The target is a PPOX class F420-dependent enzyme from Actinomycetota, with this sequence: MTLNPEVRRAFDSTALAHLATVLPDGSPHSIPLWVGTRGDHIVFLTGPQSRKARNLRRDPRVALSVAPADNPYQPVIVRGRVVEWIEGDAAWEIIDEISTKYIGQPYSREQDRVVLVVEAEHQTVGLT

The starting binder is an antibody Fv, made of a heavy and a light variable domain: VH: QITLKESGPTLVKPTQTLTLTCTFSGFSFYEVLQRDSWIRQPPGKALEWLASIFPNGGKAYNPSLKSRLTVTKDTSKNQVVLTMTNMDPVDTATYYCARYYDADSAYWGQGTLVTVSS VL: DIQMTQSPSSLSTSVGDRVTITCRASQDISYNLAWYQQKPGKAPKLLIYDADGLKSGVASRFSGSGSGTDFTFTISSLQPEDVATYFCQQYNTAPYTFGQGTKLEIK

In silico complex, binder last:
Amino acid sequence: MTLNPEVRRAFDSTALAHLATVLPDGSPHSIPLWVGTRGDHIVFLTGPQSRKARNLRRDPRVALSVAPADNPYQPVIVRGRVVEWIEGDAAWEIIDEISTKYIGQPYSREQDRVVLVVEAEHQTVGLT
Amino acid sequence: QITLKESGPTLVKPTQTLTLTCTFSGFSFYEVLQRDSWIRQPPGKALEWLASIFPNGGKAYNPSLKSRLTVTKDTSKNQVVLTMTNMDPVDTATYYCARYYDADSAYWGQGTLVTVSS
Amino acid sequence: DIQMTQSPSSLSTSVGDRVTITCRASQDISYNLAWYQQKPGKAPKLLIYDADGLKSGVASRFSGSGSGTDFTFTISSLQPEDVATYFCQQYNTAPYTFGQGTKLEIK
Repeated sequence: MTLNPEVRRAFDSTALAHLATVLPDGSPHSIPLWVGTRGDHIVFLTGPQSRKARNLRRDPRVALSVAPADNPYQPVIVRGRVVEWIEGDAAWEIIDEISTKYIGQPYSREQDRVVLVVEAEHQTVGLT
Repeated sequence: QITLKESGPTLVKPTQTLTLTCTFSGFSFYEVLQRDSWIRQPPGKALEWLASIFPNGGKAYNPSLKSRLTVTKDTSKNQVVLTMTNMDPVDTATYYCARYYDADSAYWGQGTLVTVSS
Repeated sequence: DIQMTQSPSSLSTSVGDRVTITCRASQDISYNLAWYQQKPGKAPKLLIYDADGLKSGVASRFSGSGSGTDFTFTISSLQPEDVATYFCQQYNTAPYTFGQGTKLEIK
């Protein structure tokens, strides 16, 4: 699904995204994190054995929201699913791009990280 | 590989102020869920969390010790500093610093024994 | 404060035996529980995070389970190097509290 320009702008900004995933008992889990875009996909990094990663290996459904700093009353909301897990050098290129966006420098290799690729199934701009 | 080392006095007298420094070695970075903590362990007793400091400078303290604790950081030196006032012999413990990046990434220093005695 | 009650306080068993340690939280902590191993004179070592996640590089004989208030740590087949004290810790709500520990020995 092609990303709406406002959704792309929000996920390319330095605002934090809030990720919702499903716990083993079916209840929701929500956590703030860094995000970016890659083509028409939303991407984020995580530890491969984090709670969110383990939730997504079992149930790939996600919800993501961003309230842009310059327009917090027009949030963007995406529902979709993880369609790809990227590791190795390809992942680190994306991770460094995301890190440079948020803090101006590449990401430390001290931590093992993977990139999760989200395909949007529903996009909402404002009016939530 | 990140490493942590606690430094400071190993002997303090009752009523004195303890200052401990945690120095991080290796590549330093920030993550939204990162926190740095101080934990102590009296000889033969359970671990006790003292304080944490977050990337934005936010702080959390153990309520039972809050009036005696201050945690600060100096990002230019890759250091986190704990100050604990009015030391008493019951505060004798091994003091650890730790860094958490998320739930699966916790790194601890080797600890420093601080003895509070006349 | 959330109290963490660990059981048993000490345990003596044989190499190859299955070891079970429990930890009970005084209120719901979801999956926000870690298990640590500590040997004398050493810093705690993280073994299990998020109740059941095995830390990278930790032997597969270690496992954890549970959610909410009741948690279990298991060593499937005790090895000589597993002699240590084991602690749970909750990180759901500050102050982040630890169990009192279980001292594990070999008969």

Binder residues carry H: or L: for their chain, and residues without a prefix belong to the target. Numbering runs sequentially along each chain and follows no antibody scheme. Every structure and every verdict on binding here is computed, and none is measured.

The site spreads over loops and the adjoining strands and helices. CDR-H1 lays H:Val32 and H:Leu33 on a hydrophobic patch of Leu16, Ile31 and Pro32, while H:Glu31 reaches Tyr107 and Arg113. CDR-H3 meets Gln111 and Arg113, and the heavy chain's N-terminus hydrogen bonds to Glu110. The light chain covers Leu23, Pro24, Gln49, Arg51 and Arg54. Each variant is made from the working design, the best so far, which at first is the starting Fv.

H:Asp102Ala + L:Asp52Tyr replaces two carboxylates, the first salt-bridged to Arg113 and the second to Arg51 and Arg54. Predicted binding is reduced, and the variant is dropped. The complex has no reliable pose from which to read new contacts. Losing charge pairs on both chains is a plausible cause, though the two mutations cannot be separated.

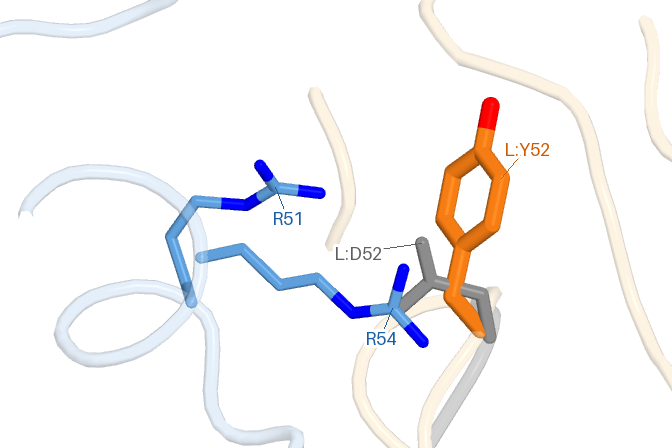
L:Asp52Tyr near Arg51 and Arg54, with the old binder overlaid on the new pose, the old side chain in gray, the new in orange and target residues in blue. The close-ups each come from a single predicted structure, whose polar contacts are dashed; the text goes by what most predictions agree on, which may be fewer bonds.

H:Asp104Phe changes a CDR-H3 residue that only grazes Gly47, Gln49 and Ser50. The result is reduced predicted binding and an uncertain placement, so the aspartate stays. The ring may suit this polar loop poorly, but there are no dependable contacts to confirm that.

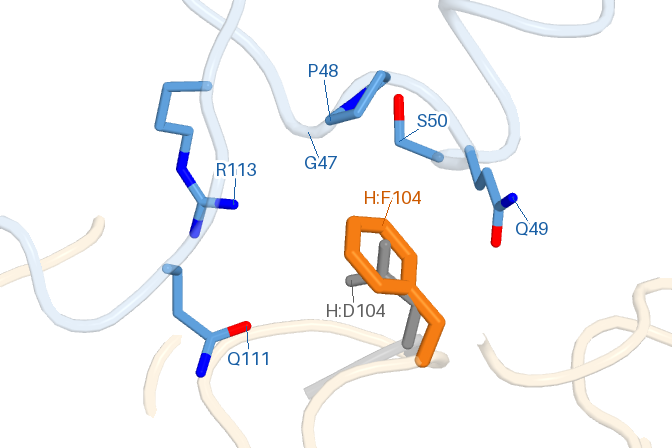
H:Asp104Phe with Gly47, Pro48, Gln49, Ser50, Gln111 and Arg113.

At the end of CDR-H3, H:Tyr107Asn shrinks a side chain that brushes Glu110 and Gln111. Predicted binding is essentially unchanged, and the working design keeps its tyrosine. The asparagine still skims Gln111, while H:Ile2 gains packing against Glu110 and H:Gln1 loses its backbone hydrogen bond there. The ring apparently contributes little.

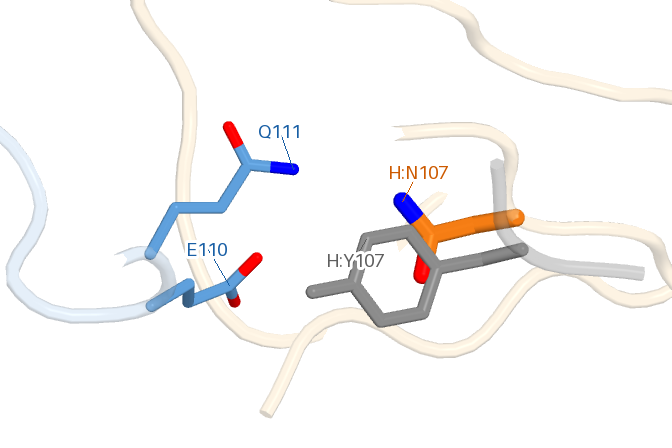
H:Tyr107Asn beside Glu110 and Gln111.

The next variant is H:Tyr30His + H:Tyr101Phe + H:Asp104Tyr + L:Gly53Leu. H:Tyr101 rests against Gln111, and the others make only glancing contact: H:Tyr30 with Trp34 and Ile103, H:Asp104 with the Gly47 loop, and L:Gly53 with Arg54. Together they leave predicted binding about the same, and none is kept.

H:Phe101 stays on Gln111, H:Tyr104 lies against Gly47, Gln49 and Ser50, and L:Leu53 meets Arg54, while H:His30 remains marginal. H:Glu31 gains packing on Tyr107, but the L:Asp52 bridge to Arg54 and the H:Gln1 hydrogen bond go. Added packing may offset lost polar contacts. An aromatic ring evidently can fit at H:104, at least as tyrosine and in this company.

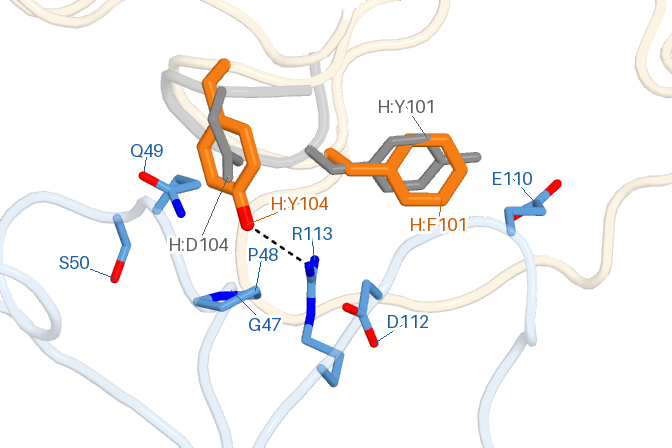
H:Asp104Tyr and H:Tyr101Phe with the Gly47 to Ser50 stretch, Glu110, Asp112 and Arg113.

H:Tyr101Leu + H:Asp104Pro exchanges the ring on Gln111 and the aspartate beside the Gly47 loop. Predicted binding is reduced, with no trustworthy pose, and the pair is discarded. Proline restricts the backbone and could distort CDR-H3, although the leucine may share the blame.

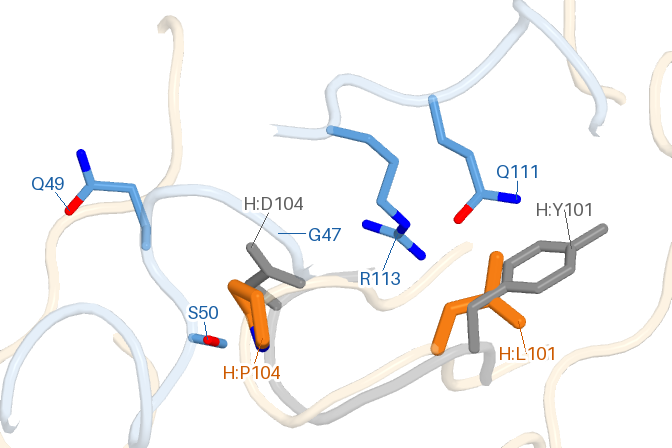
H:Asp104Pro and H:Tyr101Leu near Gly47, Gln49, Ser50, Gln111 and Arg113.

In CDR-H1, H:Ser28Asn + H:Tyr30Ile alters a serine just within reach of Gln105 and the tyrosine skirting Trp34 and Ile103. There is no appreciable change in predicted binding, and the working design stands. The new residues make the same faint contacts, which suggests that both positions are tolerant in this pose.

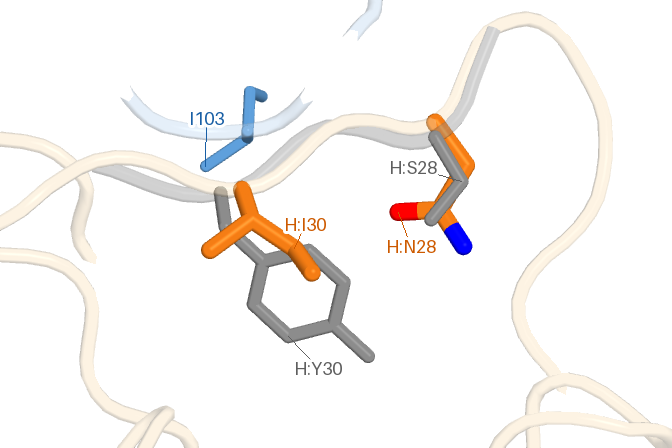
H:Tyr30Ile and H:Ser28Asn, shown with Ile103.

H:Tyr107Ile + L:Gly53Asp involves two residues in light contact, one with Glu110 and Gln111 and the other with Arg54. This pair reduces predicted binding and is set aside. An aspartate near an arginine looks attractive, but the pose is unresolved and offers no explanation. One possibility is that a third carboxylate beside L:Asp50 and L:Asp52 crowds too much charge into CDR-L2.

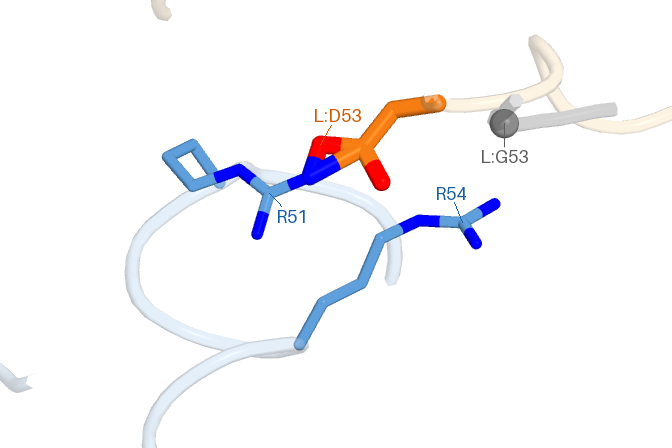
L:Gly53Asp with Arg51 and Arg54.

H:Phe27His + H:Ser105Asn + H:Tyr107His + L:Tyr31Gln spans three loops. H:Phe27 sits against Ser108, H:Ser105 hydrogen bonds to Gln111, H:Tyr107 brushes Glu110 and Gln111, and L:Tyr31 covers Leu23, Pro24 and Arg51. Predicted binding is reduced, and all four are left behind. No firm pose emerges. Trading packed aromatic rings for smaller, more polar groups may be the cost, but no single mutation is isolated.

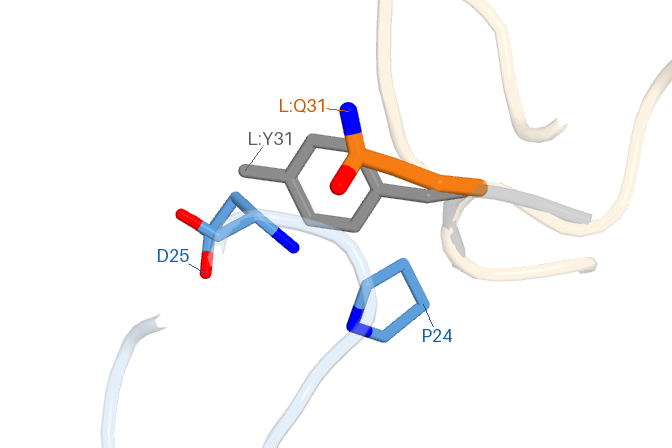
L:Tyr31Gln near Pro24 and Asp25, with the old binder superimposed on the new pose.

H:Tyr101Asp + L:Gly53Ala replaces the ring lying on Gln111 and the glycine at the edge of Arg54. Predicted binding is improved, and this becomes the working design. H:Asp101 forms a salt bridge with Arg113, and the L:Ala53 methyl rests on Arg54. H:Tyr30 also settles against Trp34 and Ile103, and H:Ile2 against Glu110. The new charge pair is an appealing explanation, but the alanine and the closer fit elsewhere may matter too. In this design H:Asp102 pairs with Lys52.

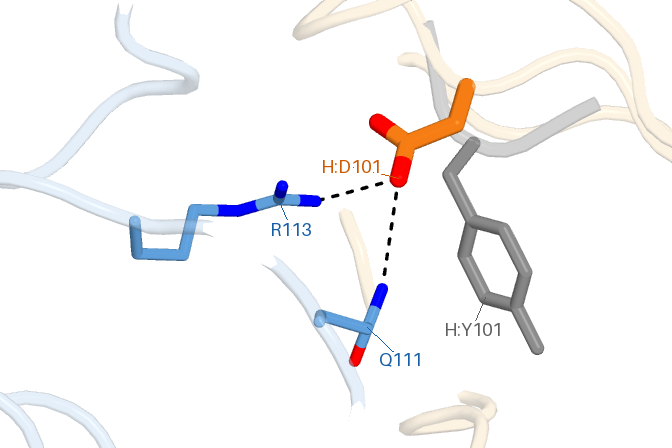
H:Tyr101Asp beside Gln111 and Arg113.

L:Tyr49Phe removes the hydroxyl from a framework residue that hydrogen bonds to the backbone of the target's Gln49. Predicted binding is practically unchanged, so the tyrosine is retained. The phenylalanine lies against Gln49, and H:Tyr30 loses its packing on Trp34. The hydrogen bond seems dispensable.

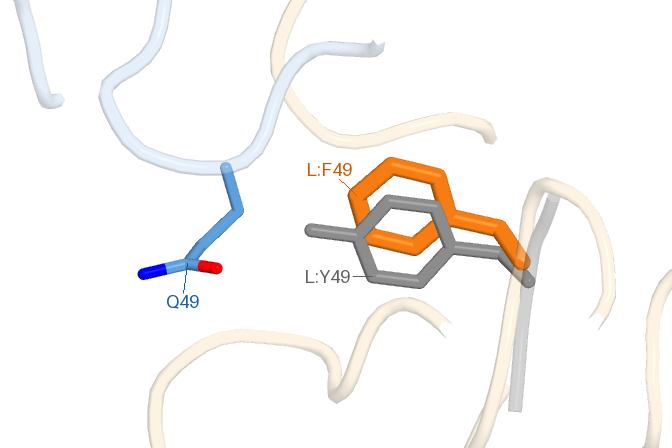
L:Tyr49Phe next to the target's Gln49.

H:Ala103Leu + L:Asp50Tyr enlarges two residues. The alanine lightly touches Thr46, Gly47, Gln49, Ser50 and Arg113, while the aspartate makes a backbone hydrogen bond to Arg51 and a salt bridge with Arg54. Predicted binding is greatly reduced, the Fv cannot be placed with confidence, and the variant is rejected. Crowding in CDR-H3 and a lost charge pair in CDR-L2 could both contribute.

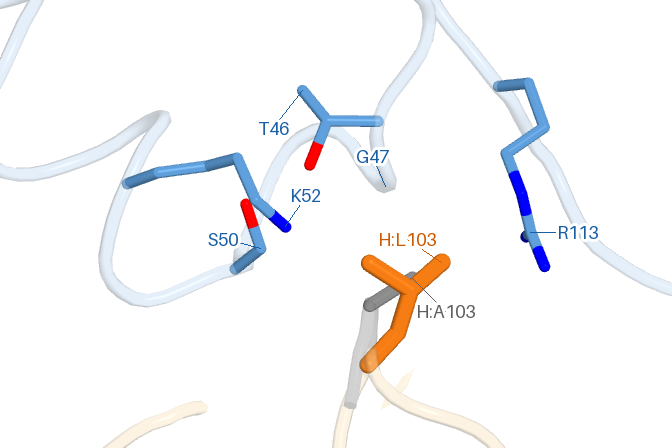
H:Ala103Leu among Thr46, Gly47, Ser50, Lys52 and Arg113.

H:Ala103Leu alone changes that same alanine by the Gly47 loop. Predicted binding is reduced, though less severely, and the alanine stays. The pose is again uncertain, but a residue with so many close neighbors probably lacks room for leucine. The comparison also suggests that L:Asp50Tyr adds a penalty of its own in the pair.

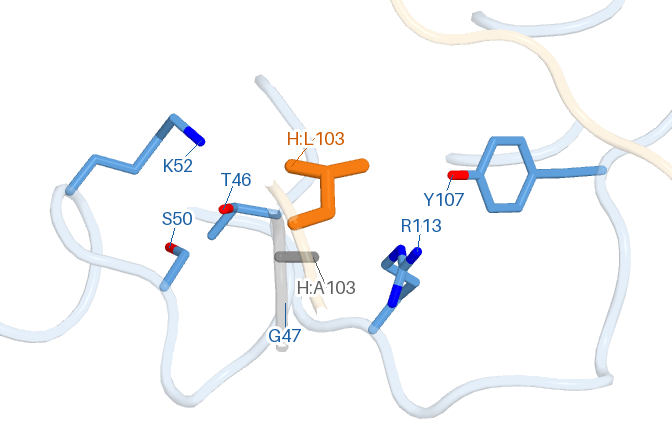
H:Ala103Leu with Thr46, Gly47, Ser50, Lys52, Tyr107 and Arg113.

H:Asp102Tyr + L:Tyr31Ser + L:Tyr49Ala + L:Ala53Asp changes residues that, respectively, pair with Lys52, cover Leu23 and Arg51, hydrogen bond to the Gln49 backbone and rest on Arg54. The reduction in predicted binding is large, and nothing is carried forward. Without a credible pose the cause stays open, though removing a salt bridge and two contacting rings at once is likely costly. Both variants with aspartate at L:53 fare poorly, each time alongside other mutations.

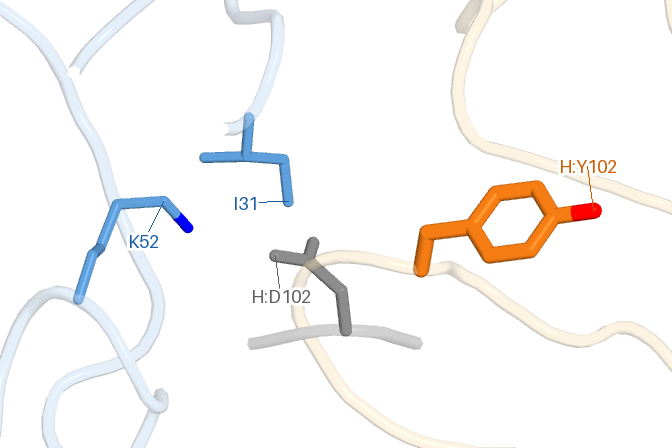
H:Asp102Tyr near Ile31 and Lys52.

Next comes H:Gly26Asp + H:Val32Ile + H:Asp104Tyr + L:Asp50Thr. The glycine's backbone hydrogen bonds to Ser108, and the valine nestles against Leu16, Pro32 and Trp34. H:Asp104 now grazes Asp112 and Arg113, and L:Asp50 engages Arg51 and Arg54. Predicted binding is sharply reduced, leaving the working design as it is. The pose is too doubtful to interpret. A second large loss involving L:Asp50 casts suspicion on removing that carboxylate, but any of the four could contribute.

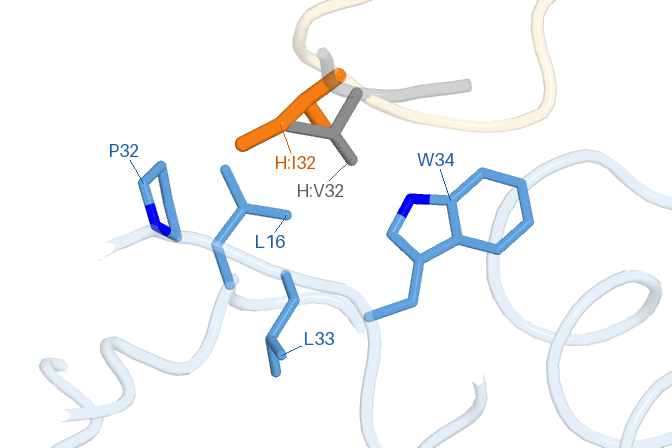
H:Val32Ile with Leu16, Pro32, Leu33 and Trp34.

H:Ala103Ser adds a hydroxyl to the alanine that lies close to Thr46, the Gly47 loop and Arg113. This improves predicted binding, and the serine joins the working design. It hydrogen bonds to Thr46 and the backbone of Gly47, although H:Tyr30 gives up its packing on Trp34. Taken with the leucine result, this points to a tight, polar niche that rewards a small hydrogen-bonding group.

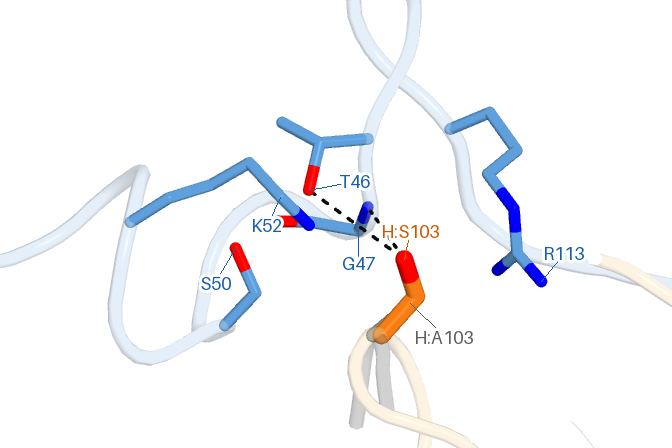
H:Ala103Ser among Thr46, Gly47, Ser50, Lys52 and Arg113.

In H:Phe29Leu + H:Tyr100Phe + H:Ser105Gly + L:Tyr96Trp, the CDR-H1 phenylalanine only skims Trp34 and Ile103, and the other three residues have no persistent target contact in the working design. Predicted binding is improved, and all four are adopted. H:Leu29 fits against Ile103, the other three still make no lasting contact, and L:Tyr49 loses its hydrogen bond to Gln49. Better aliphatic packing may explain the gain, but so might indirect effects on loop shape or the pairing of the two domains.

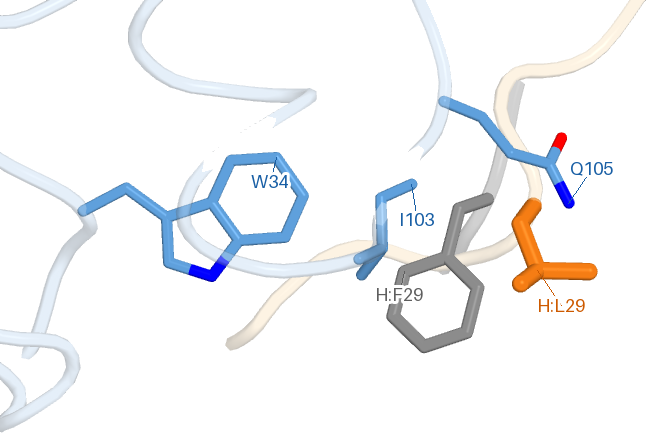
H:Phe29Leu with Trp34, Ile103 and Gln105.

H:Val32Trp puts an indole in place of the valine seated on Leu16, Pro32, Leu33 and Trp34. Predicted binding is reduced, and the valine is kept. The tryptophan holds only Leu16 and Pro32, while H:Leu29 loses its packing on Ile103 and L:Tyr31 on Pro24. The larger ring probably props the surfaces apart.

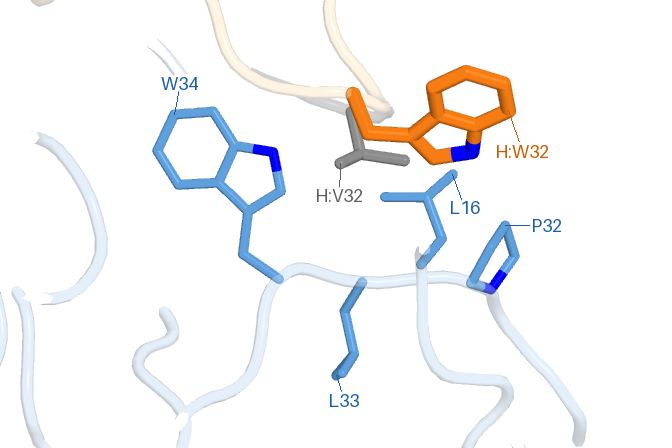
H:Val32Trp with Leu16, Pro32, Leu33 and Trp34.

The best design overall carries H:Phe29Leu + H:Tyr100Phe + H:Tyr101Asp + H:Ala103Ser + H:Ser105Gly + L:Gly53Ala + L:Tyr96Trp. Its predicted binding is greatly improved over the start, and its interface is modelled with moderate confidence.

Its sequence is: VH: QITLKESGPTLVKPTQTLTLTCTFSGFSLYEVLQRDSWIRQPPGKALEWLASIFPNGGKAYNPSLKSRLTVTKDTSKNQVVLTMTNMDPVDTATYYCARFDDSDGAYWGQGTLVTVSS VL: DIQMTQSPSSLSTSVGDRVTITCRASQDISYNLAWYQQKPGKAPKLLIYDADALKSGVASRFSGSGSGTDFTFTISSLQPEDVATYFCQQYNTAPWTFGQGTKLEIK

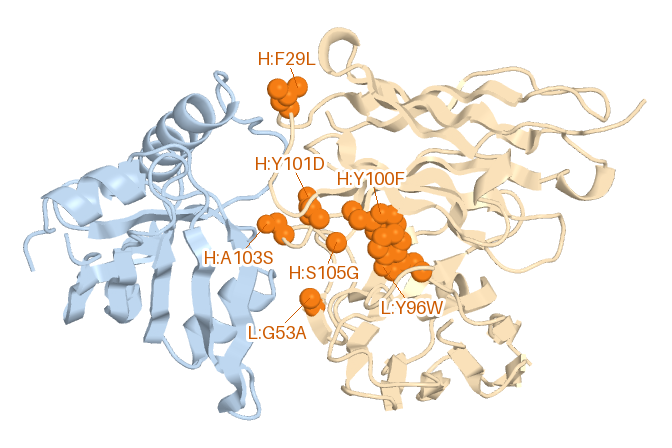
The final complex, with the target in pale blue, the binder in pale orange and side chains that differ from the start as orange spheres.

Against this target, the predictions favor carboxylates placed to meet the basic residues. In the final model H:Glu31, H:Asp101 and H:Asp104 surround Arg113, H:Asp102 pairs with Lys52, L:Asp50 with Arg54, and L:Asp52 with both Arg51 and Arg54. Beside these charge pairs, they favor small residues: serine at H:103, which keeps its hydrogen bond to the Gly47 backbone, and, less certainly, alanine at L:53.

On the hydrophobic surfaces, the preferred model uses modest aliphatic side chains, with H:Val32 on the patch from Leu16 to Trp34, H:Leu33 on Ile31 and Pro32, and H:Leu29 on Ile103. The ring of L:Tyr31 covers Leu23 and Pro24. Positions H:28, H:30, H:107 and L:49 each tolerate some change without predicted gain.

The predictions argue most directly against leucine at H:103, tryptophan at H:32 and phenylalanine at H:104, each tested alone. On the weaker evidence of combined mutations, they also discourage removing the aspartates at H:102, L:50 and L:52, giving up the ring at L:31, putting proline at H:104, or adding another acid at L:53.